The target is a putative polyketide cyclase from Streptomyces coelicolor. The site addressed here combines one face of a helix, several strand residues and the loops around them, and it mixes aromatic side chains with charged ones.

Target sequence: MAGHTDNEITIAAPMELVWNMTNDIEKWPGLFSEYASVEVLGRDDDKVTFRLTMHPDADGKVWSWVSERVADPVTRTVRAQRVETGPFQYMNIVWEYAETAEGTVMRWTQDFAMKPDAPVDDAWMTDNINRNSRTQMALIRDRIEQAAGERRTASVLAD

The binder is a 78-residue minibinder that meets this site with three helices.

Starting sequence: MDLSKLSLRELIRIAKKNARRLFGKKSEASSSEEEAEFRALLVEIMKRAHNEELDEGDRIAVRDFGRFFMNGYDDDER

The predicted pose of the binder on its target:
Amino acid sequence: MAGHTDNEITIAAPMELVWNMTNDIEKWPGLFSEYASVEVLGRDDDKVTFRLTMHPDADGKVWSWVSERVADPVTRTVRAQRVETGPFQYMNIVWEYAETAEGTVMRWTQDFAMKPDAPVDDAWMTDNINRNSRTQMALIRDRIEQAAGERRTASVLAD
Amino acid sequence: MDLSKLSLRELIRIAKKNARRLFGKKSEASSSEEEAEFRALLVEIMKRAHNEELDEGDRIAVRDFGRFFMNGYDDDER
């Protein structure tokens, strides 16, 4: 059976700020706690191919892989996938954004399958990804809400 | 072994070692008992990750354990 995750969070910030901060991938090291660098490898129309590199783990191991993504600001949707799949048969990601009275809802869905020879199954990995996604989404929300507060303060002072 | 007597970081260290031996590029033949032990470690680790308020060291260990399986459990260790 394949794996599927679906997580969302409400961010008390305008859509434009949430969209721009989460889609400026070269600034992801300041937004996502796990990424040390992002290297854009190519751009073809709306498609960006990029290399993600994580901070070293406790054993000093550095993980890195290539993904590609297309961000559509009209529908406020991002579709992405691993190009270097590692232990996954495939890993497909969709980000969706919607405005609400409370701010912006950011929703991450991930559809994947583990390779047959992987030591963990789809269920174990689903649980792992859900836990990591919830942690990262909360951190991202806090950072964006902090930025939103700083923009309000800066705007008041400039006037 | 009695998993209840091991710390989360010890469980993770053992599970990573077992994964490399059982499923790595140079893995040896395994028994159903060895695979069952590995799966019991996976269950216990995830159970603790869900049911315990983790200190920072344990949180990092769990995060790194997940990354190990997402990226390259079979890489050589230095």
């Amino acid at each position: 059976m394949a794996g599927h995750t679906d997580n969302e969070i409400t961010i008390a910030a305008p859509m434009e700020l949430v969209w721009n901060m989460t889609n400026d991938i070269e600034k992801w090291p300041g937004l996502f706690s796990e990424y040390a660098s992002v290297e854009v490898l190519g751009r073809d129309d709306d498609k960006v191919t990029f290399r993600l590199t994580m901070h070293p783990d406790a054993d000093g191991k550095v993980w890195s892989w290539v993904s590609e993504r297309v961000a559509d600001p009209v529908t406020r949707t991002v579709r992405a996938q691993r190009v270097e799949t590692g232990p996954f048969q495939y890993m497909n990601i969709v980000w969706e954004y919607a405005e609400t009275a409370e701010g912006t809802v950011m929703r991450w869905t991930q559809d994947f399958a583990m390779k047959p020879d992987a030591p963990v199954d789809d269920a174990w990995m689903t649980d792992n990804i859900n836990r990591n996604s919830r942690t990262q989404m909360a951190l991202i929300r806090d950072r964006i809400e902090q930025a939103a507060g700083e923009r309000r303060t800066a705007s008041v002072l400039a006037d | 072994m009695d998993l209840s007597k091991l710390s989360l970081r010890e469980l993770i260290r053992i599970a990573k070692k077992n994964a490399r031996r059982l499923f790595g590029k140079k893995s040896e033949a395994s028994s159903s008992e060895e695979e069952a032990e590995f799966r019991a470690l996976l269950v216990e680790i995830m159970k603790r990750a869900h049911n315990e308020e983790l200190d920072e060291g344990d949180r990092i260990a769990v995060r790194d354990f997940g990354r190990f399986f997402m990226n390259g459990y079979d890489d050589d260790e230095r």

All structures and binding outcomes here are computed predictions, and none has been tested by experiment. Each design edits the parent sequence, meaning the best one so far, and its edits are carried forward only if it improves on that parent.

## Design 1: M70→E

The binder's M70, on helix 3, rests against target F88, M125 and I129 and makes a backbone hydrogen bond to target R82. With M70→E, predicted affinity is higher than at the start, and this becomes the parent sequence.

E70 keeps these contacts except I129 and adds a hydrogen bond to target N128. Glutamate probably suits this mixed surface because its methylene groups can still pack while its carboxylate reaches a polar partner.

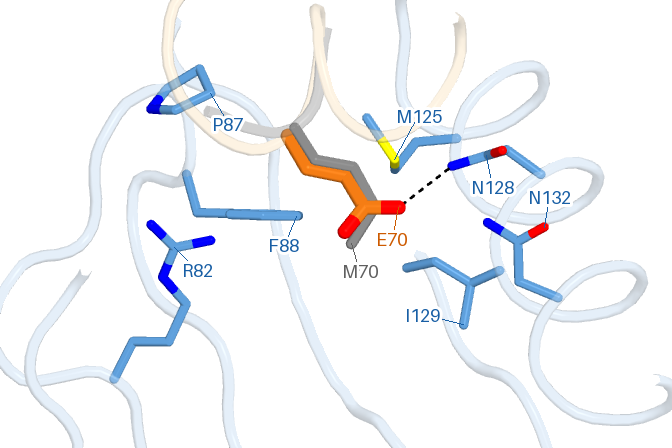
M70→E among target R82, F88, M125 and N128, with the old side chain gray, the new one orange and target residues blue. These views use one predicted model apiece and draw its polar contacts as dashes; the text follows the consensus of the predictions, so the two can differ.

## Design 2: G66→Y

The binder's G66, also on helix 3, only grazes target W124 and N128. Introduced into the binder, G66→Y gives a predicted affinity that is severely compromised.

The tyrosine lies against target W124, N128 and R131 and hydrogen bonds to R131, but binder L42 loses target V120 and binder M46 loses target D127. A ring where there was no side chain may wedge helix 2 out of position.

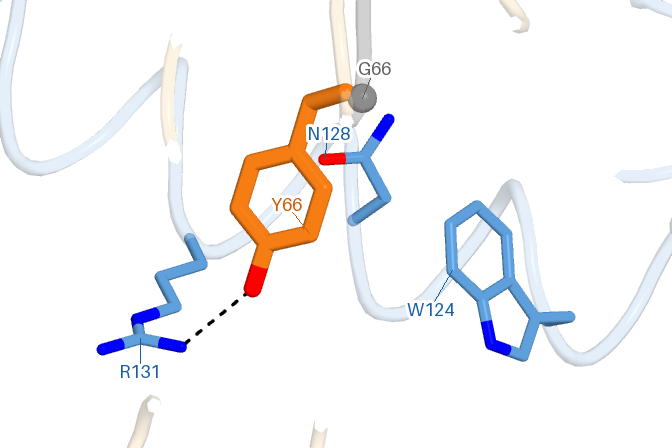
G66→Y beside target W124, N128 and R131.

## Design 3: F23→Y/R59→N/N71→L

Binder F23 touches target P119, R59 brushes target T135, and N71 sits against target W63 and W65 while hydrogen bonding to R82. When the three edits enter the parent sequence, predicted binding is essentially unchanged.

Y23 and L71 preserve the packing. The hydrogen bond from position 71 disappears, while N59 gains one to target R131 and binder E70 forms a salt bridge with target R82. These gains and losses may cancel.

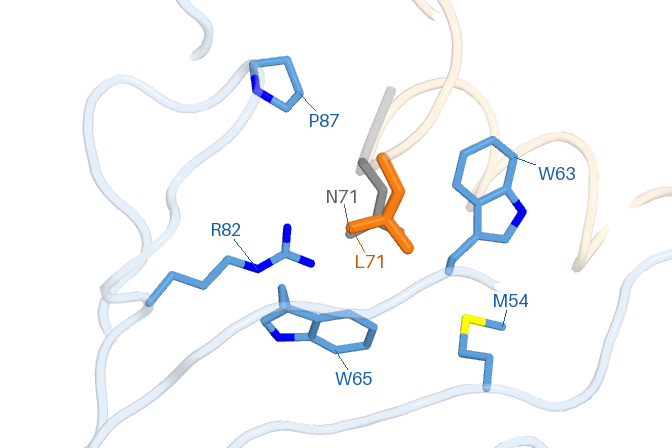
N71→L with target W63, W65 and R82.

## Design 4: A29→P/E37→L

Neither binder A29, in a loop, nor E37, on helix 2, has a lasting contact with the target. By prediction, this variant may well bind as tightly as the parent sequence.

The new residues also stay clear of the target, which likely explains the neutral result.

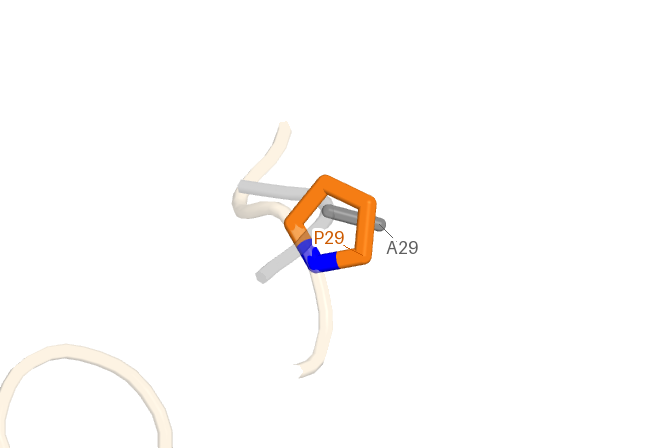
A29→P, with no target residue near enough to draw.

## Design 5: K26→S/L42→F/Y73→F

Binder L42, on helix 2, nestles against target V120 and W124. In the binder's loops, Y73 touches target P119 and K26 has no regular partner. The variant's predicted affinity is far lower than the parent's.

F42 and F73 keep the same partners, yet helix 2 loses contacts with target P119, D127 and R131. The bulkier F42 may be unseating that helix, although the three edits cannot be separated.

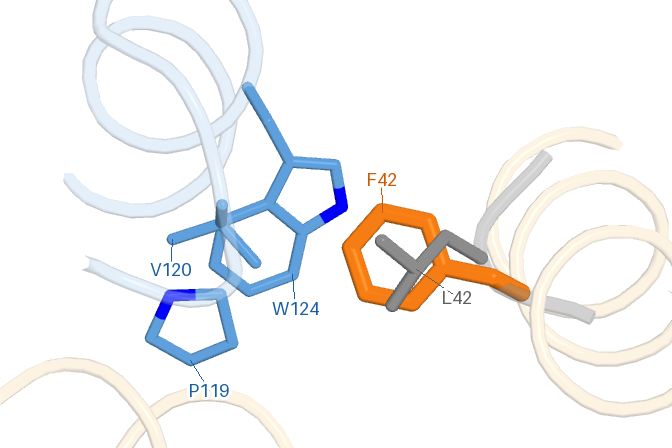
L42→F near target P119, V120 and W124.

## Design 6: G66→H

In the parent sequence, G66 still makes only glancing contact with target W124 and N128. Histidine here gives a modelled affinity that is badly compromised.

H66 contacts target W124, N128 and R131, hydrogen bonding to the last two, while binder L42 comes away from target V120 and W124. As with tyrosine, new local bonds seem unable to repay the disturbance to neighboring packing.

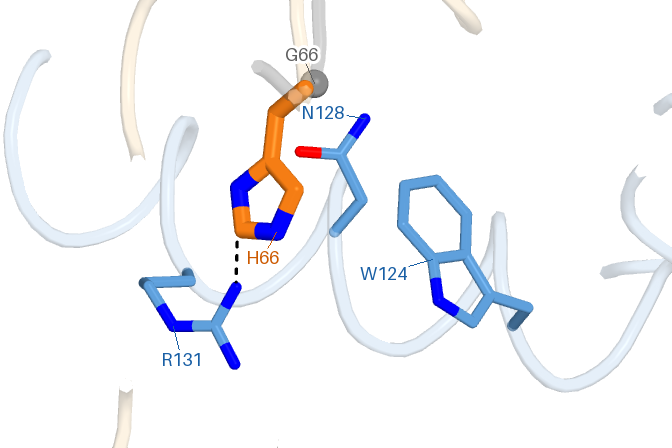
G66→H beside target W124, N128 and R131.

## Design 7: M46→Q/H50→N/D75→E

On binder helix 2, M46 leans on target W124, D127 and R131, and H50 hydrogen bonds to target D127. The binder's loop residue D75 scarcely reaches target K61. When these edits are introduced, predicted binding improves, and all three join E70 in the parent sequence.

Q46 hydrogen bonds to target D127 and the backbone of W124, N50 bonds to target D127 and R131, and E75 forms a salt bridge with target K61. Amides both donate and accept hydrogen bonds, which plausibly suits this charged stretch of helix, and glutamate reaches farther than aspartate. The credit belongs to the set.

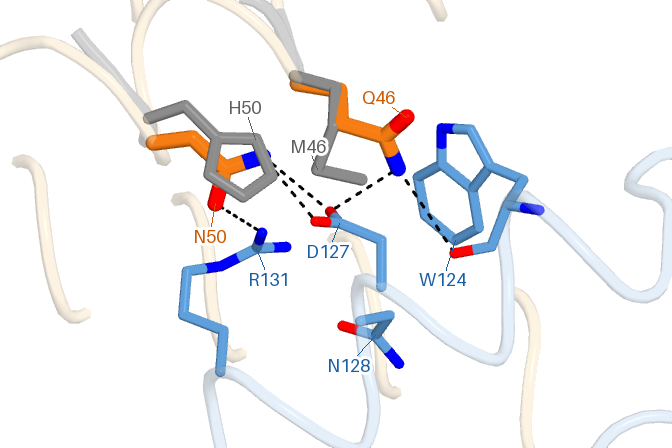
M46→Q/H50→N facing target W124, D127, N128 and R131.

## Design 8: R21→K/E28→Q

Binder R21, on helix 1, and E28, in a loop, make no persistent target contact. The edited binder may well hold the target as tightly as its parent, according to the prediction.

K21 and Q28 find no partners either, so these conservative edits probably matter little to the interface.

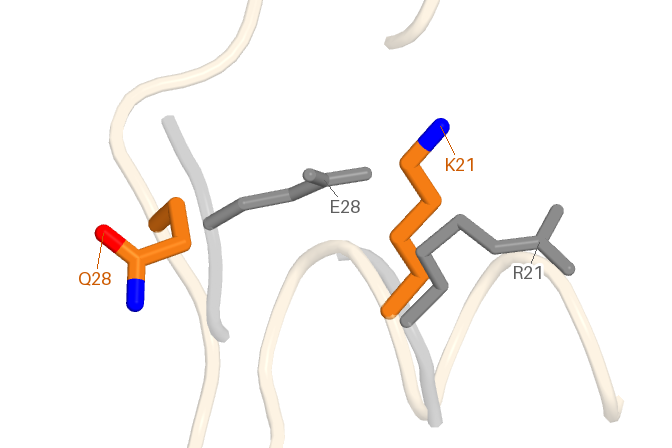
R21→K/E28→Q, with no target residue close enough to show.

## Design 9: S4→K

S4 lies in a loop near the binder's N terminus, off the interface. For S4→K, computed affinity is similar to the parent's.

The lysine does not engage the target, and its added charge appears to bring no benefit.

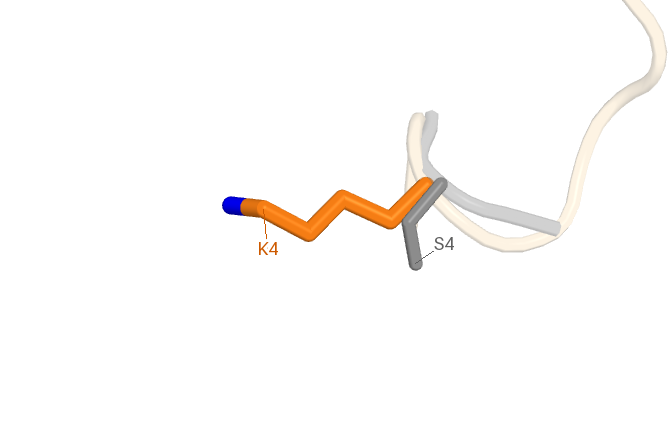
S4→K, with no target residue within drawing range.

## Design 10: K16→Y/Q46→Y/F65→M

Binder K16, on helix 1, forms a salt bridge with target D59. Q46 hydrogen bonds to target W124 and D127, and F65, on helix 3, presses on target W124. Together, the edits give a predicted affinity that is greatly compromised.

Y16 loses the salt bridge, Y46 keeps target D127 but loses W124, and M65 still touches W124. Binder L42 also loses that tryptophan. Poorer packing around it and the missing charge pair could both contribute, but no single edit can be blamed.

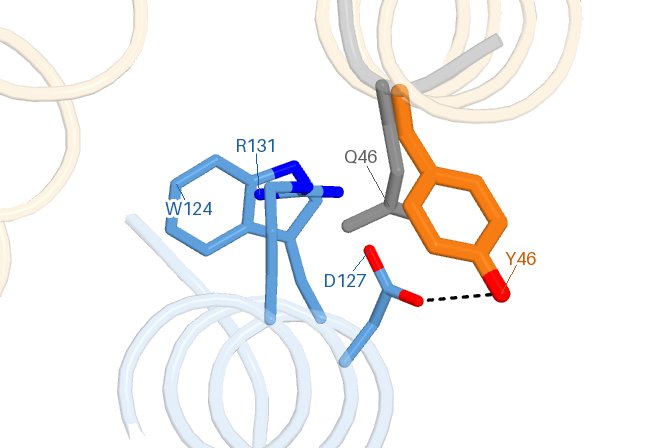
Q46→Y with target W124, D127 and R131.

## Design 11: R67→K/F69→V

On binder helix 3, R67 pairs with target E34 and touches M54, while F69 covers target P119, V120 and W124. When both are edited, modelled binding stays essentially the same.

K67 preserves the salt bridge and packing, and V69 reaches the same three target residues. A smaller hydrophobic side chain seems sufficient at position 69.

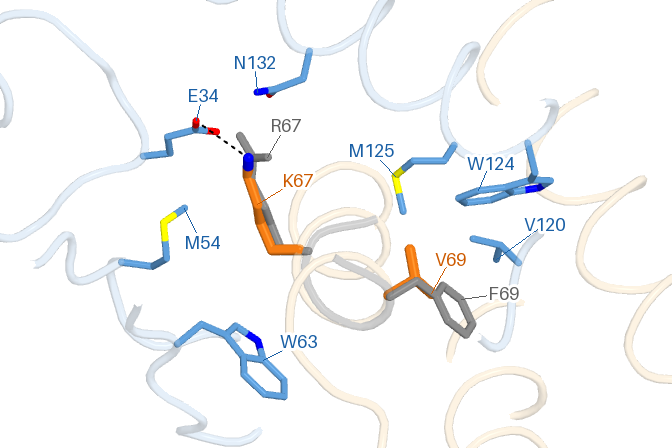
R67→K/F69→V among target E34, M54, V120 and W124.

## Design 12: F69→W

This edit enlarges binder F69, which lies across target P119, V120 and W124. Taken alone, F69→W is predicted to bind about as tightly as the parent sequence.

W69 keeps all three partners, though binder F23 loses target P119. The position apparently accepts a range of hydrophobic sizes without rewarding extra bulk.

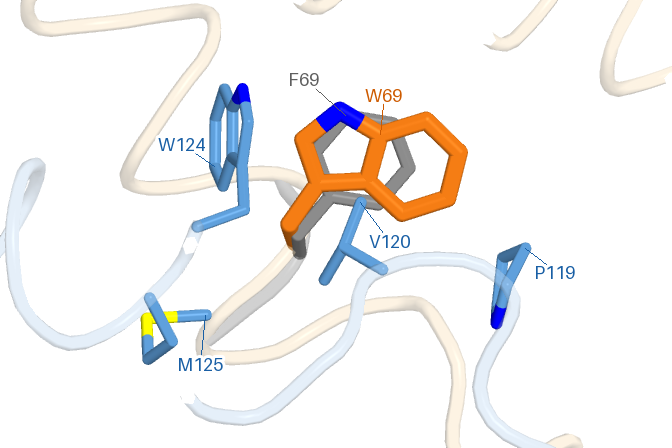
F69→W against target P119, V120, W124 and M125.

## Design 13: R67→N

This edit removes the charge of binder R67, which forms a salt bridge with target E34 and touches M54. Predicted affinity is similar to that of the parent sequence.

N67 retains only the contact with target M54. The salt bridge therefore seems dispensable, perhaps because pairing two charges barely repays the cost of removing water from them.

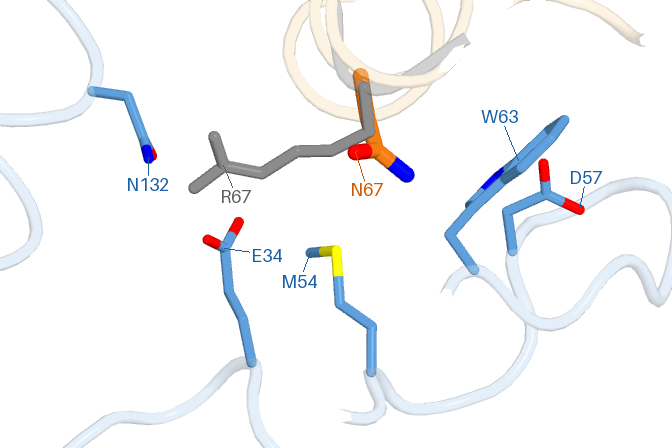
R67→N near target E34, M54 and W63.

## Design 14: R67→A/E70→M

Binder R67 contacts target E34 and M54, while E70 meets target R82, F88 and M125 and hydrogen bonds to N128. Alanine at 67 with the original methionine at 70 gives a computed affinity that is conserved.

A67 still touches target M54, and M70 keeps every partner but N128. Design 1 would suggest a penalty for that loss, and the contacts do not explain its absence. Glutamate's advantage may depend on the surrounding sequence.

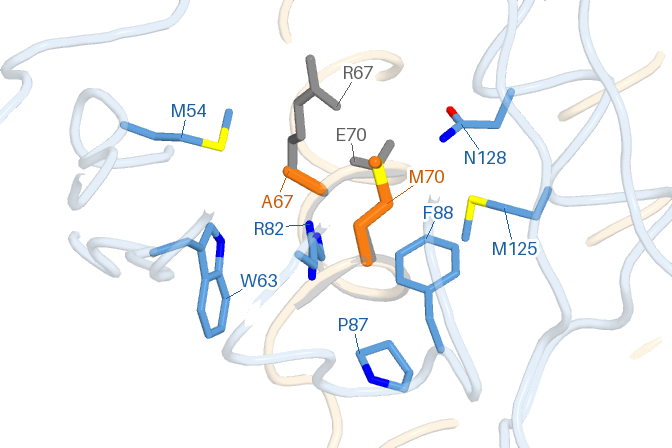
R67→A/E70→M with target M54, R82, F88, M125 and N128.

## Design 15: E70→F/E75→W

Binder E70 hydrogen bonds to target R82 and N128 and lies against F88 and M125, while E75 pairs with target K61. When both become aromatic, predicted binding improves slightly, and the pair is carried into the parent sequence.

F70 settles among target W65, F88, M125 and I129, and W75 lies against target W63 and P119. Burying more hydrophobic surface may just outweigh the lost polar bonds, though each edit's share is unknown.

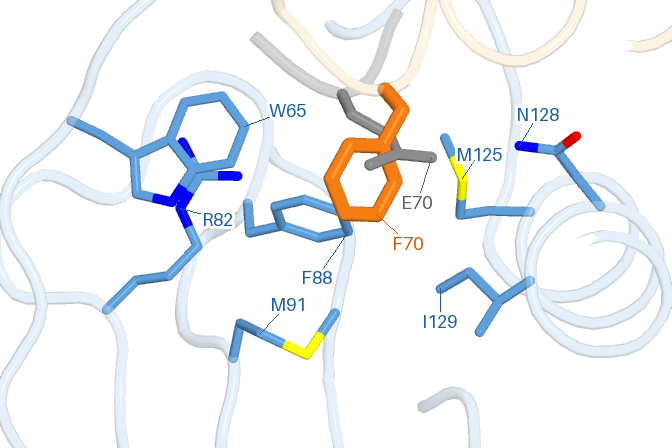
E70→F among target W65, F88, M125 and I129.

## Design 16: R20→K

In the current parent sequence, R20 on helix 1 forms a salt bridge with target D59. On its own, R20→K may well match the parent in predicted binding.

K20 makes the same salt bridge, suggesting that either positive side chain serves.

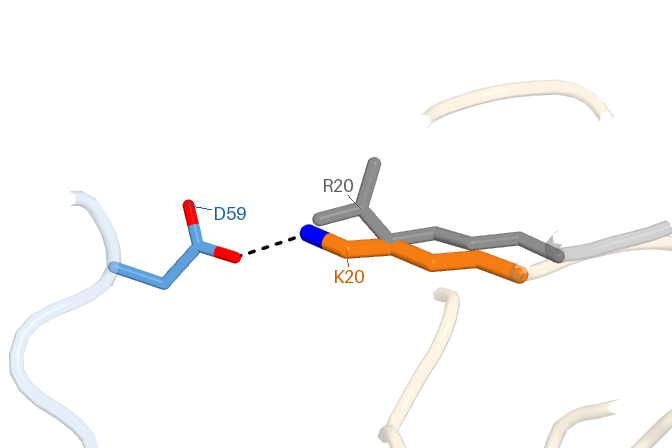
R20→K beside target D59.

## Design 17: L42→F/Q46→M/G66→Y

Binder L42 contacts target V120 and W124, Q46 contacts target W124 and D127, and the backbone of G66 hydrogen bonds to target N128. The variant's predicted affinity is far lower than the parent's.

The binder cannot be placed reliably on the target, so there are no new contacts to interpret. Crowding is a reasonable guess, since G66→Y alone fares poorly in design 2, but the other edits may contribute.

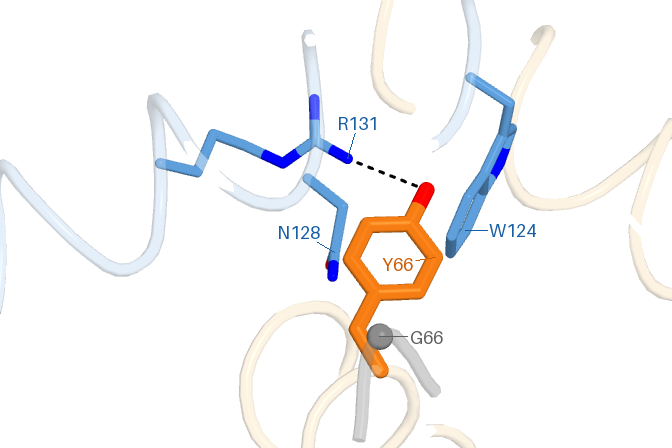
G66→Y with target W124, N128 and R131.

## Design 18: G66→T

Here threonine, much smaller than tyrosine or histidine, replaces binder G66, whose backbone bonds to target N128. The edit gives an expected affinity that is severely compromised.

T66 touches and hydrogen bonds to target N128, but binder V62 loses target R131 and binder Y73 loses its hydrogen bond to target D117. Helix 3 probably approaches the target too closely here to fit even a modest branched side chain.

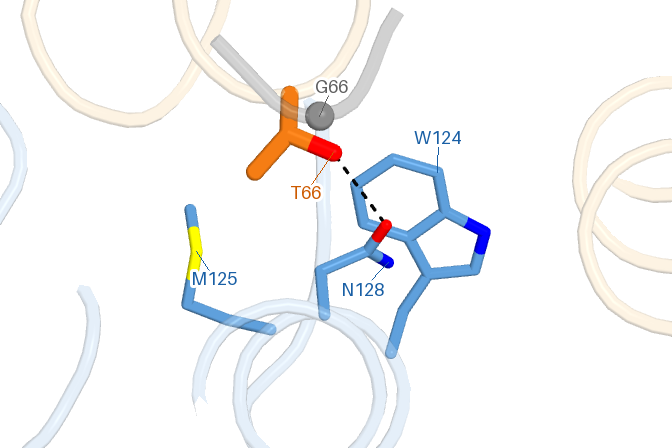
G66→T beside target W124, M125 and N128.

## Design 19: F38→V/F69→M

Binder F38, on helix 2, rests on target P119, and F69 spans target P119, V120 and W124. When both edits enter the parent sequence, predicted binding is greatly weakened.

M69 keeps its partners, but V38 no longer reaches the target, and binder L42 loses its packing against target W124. Since position 69 tolerates valine and tryptophan in an earlier parent, F38→V is the likelier cause, although it is never tested alone.

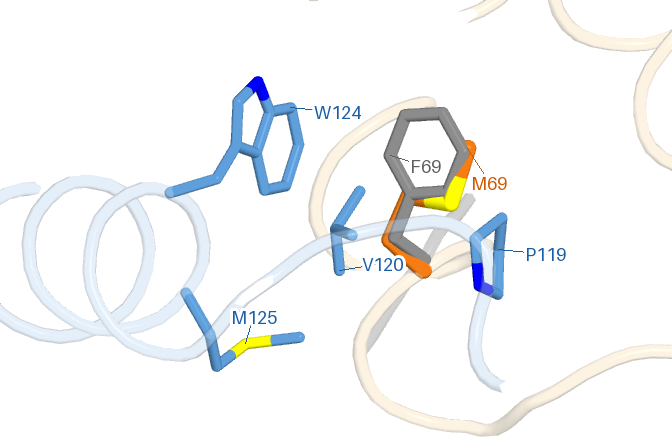
F69→M against target P119, V120, W124 and M125.

## What the target favors

The best sequence overall is design 15, which carries M46→Q/H50→N/M70→F/D75→W relative to the start. It is predicted to bind far better than the starting design, and its interface is modelled with confidence.

Final sequence: MDLSKLSLRELIRIAKKNARRLFGKKSEASSSEEEAEFRALLVEIQKRANNEELDEGDRIAVRDFGRFFFNGYDWDER

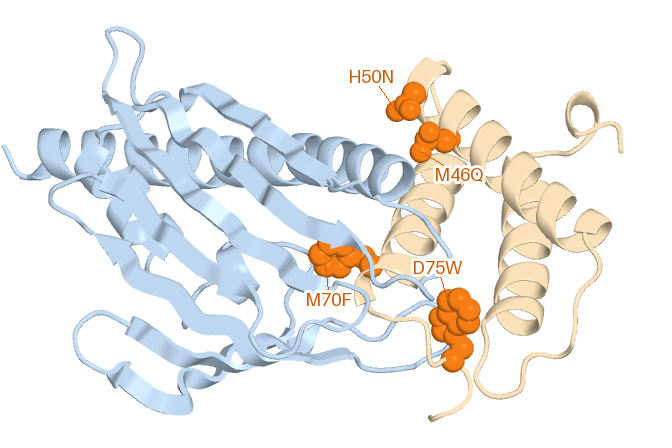
The whole final complex, with the target pale blue, the binder pale orange and side chains that differ from the start as orange spheres.

The predictions favor a hydrophobic cover over target P119, V120 and W124, supplied by binder F23, F38, L42, F65, F69 and Y73. Beside it they favor glycine at binder position 66, close against target N128. Amides at binder positions 46 and 50, introduced as part of a set, appear to suit target D127 and R131.

Binder position 70 accepts several side chains that can pack against target F88 and M125, with a slight preference for phenylalanine when paired with tryptophan at 75. Binder position 69 tolerates different hydrophobic sizes, 20 takes arginine or lysine opposite target D59, and 67 does not appear to need its charge. Edits away from the interface bring no predicted gain.

Above all, the predictions argue against adding bulk at binder position 66, even when it offers new hydrogen bonds. With less certainty, because these edits come in combinations, they also discourage shrinking binder F38, enlarging L42 or placing an aromatic ring at 46.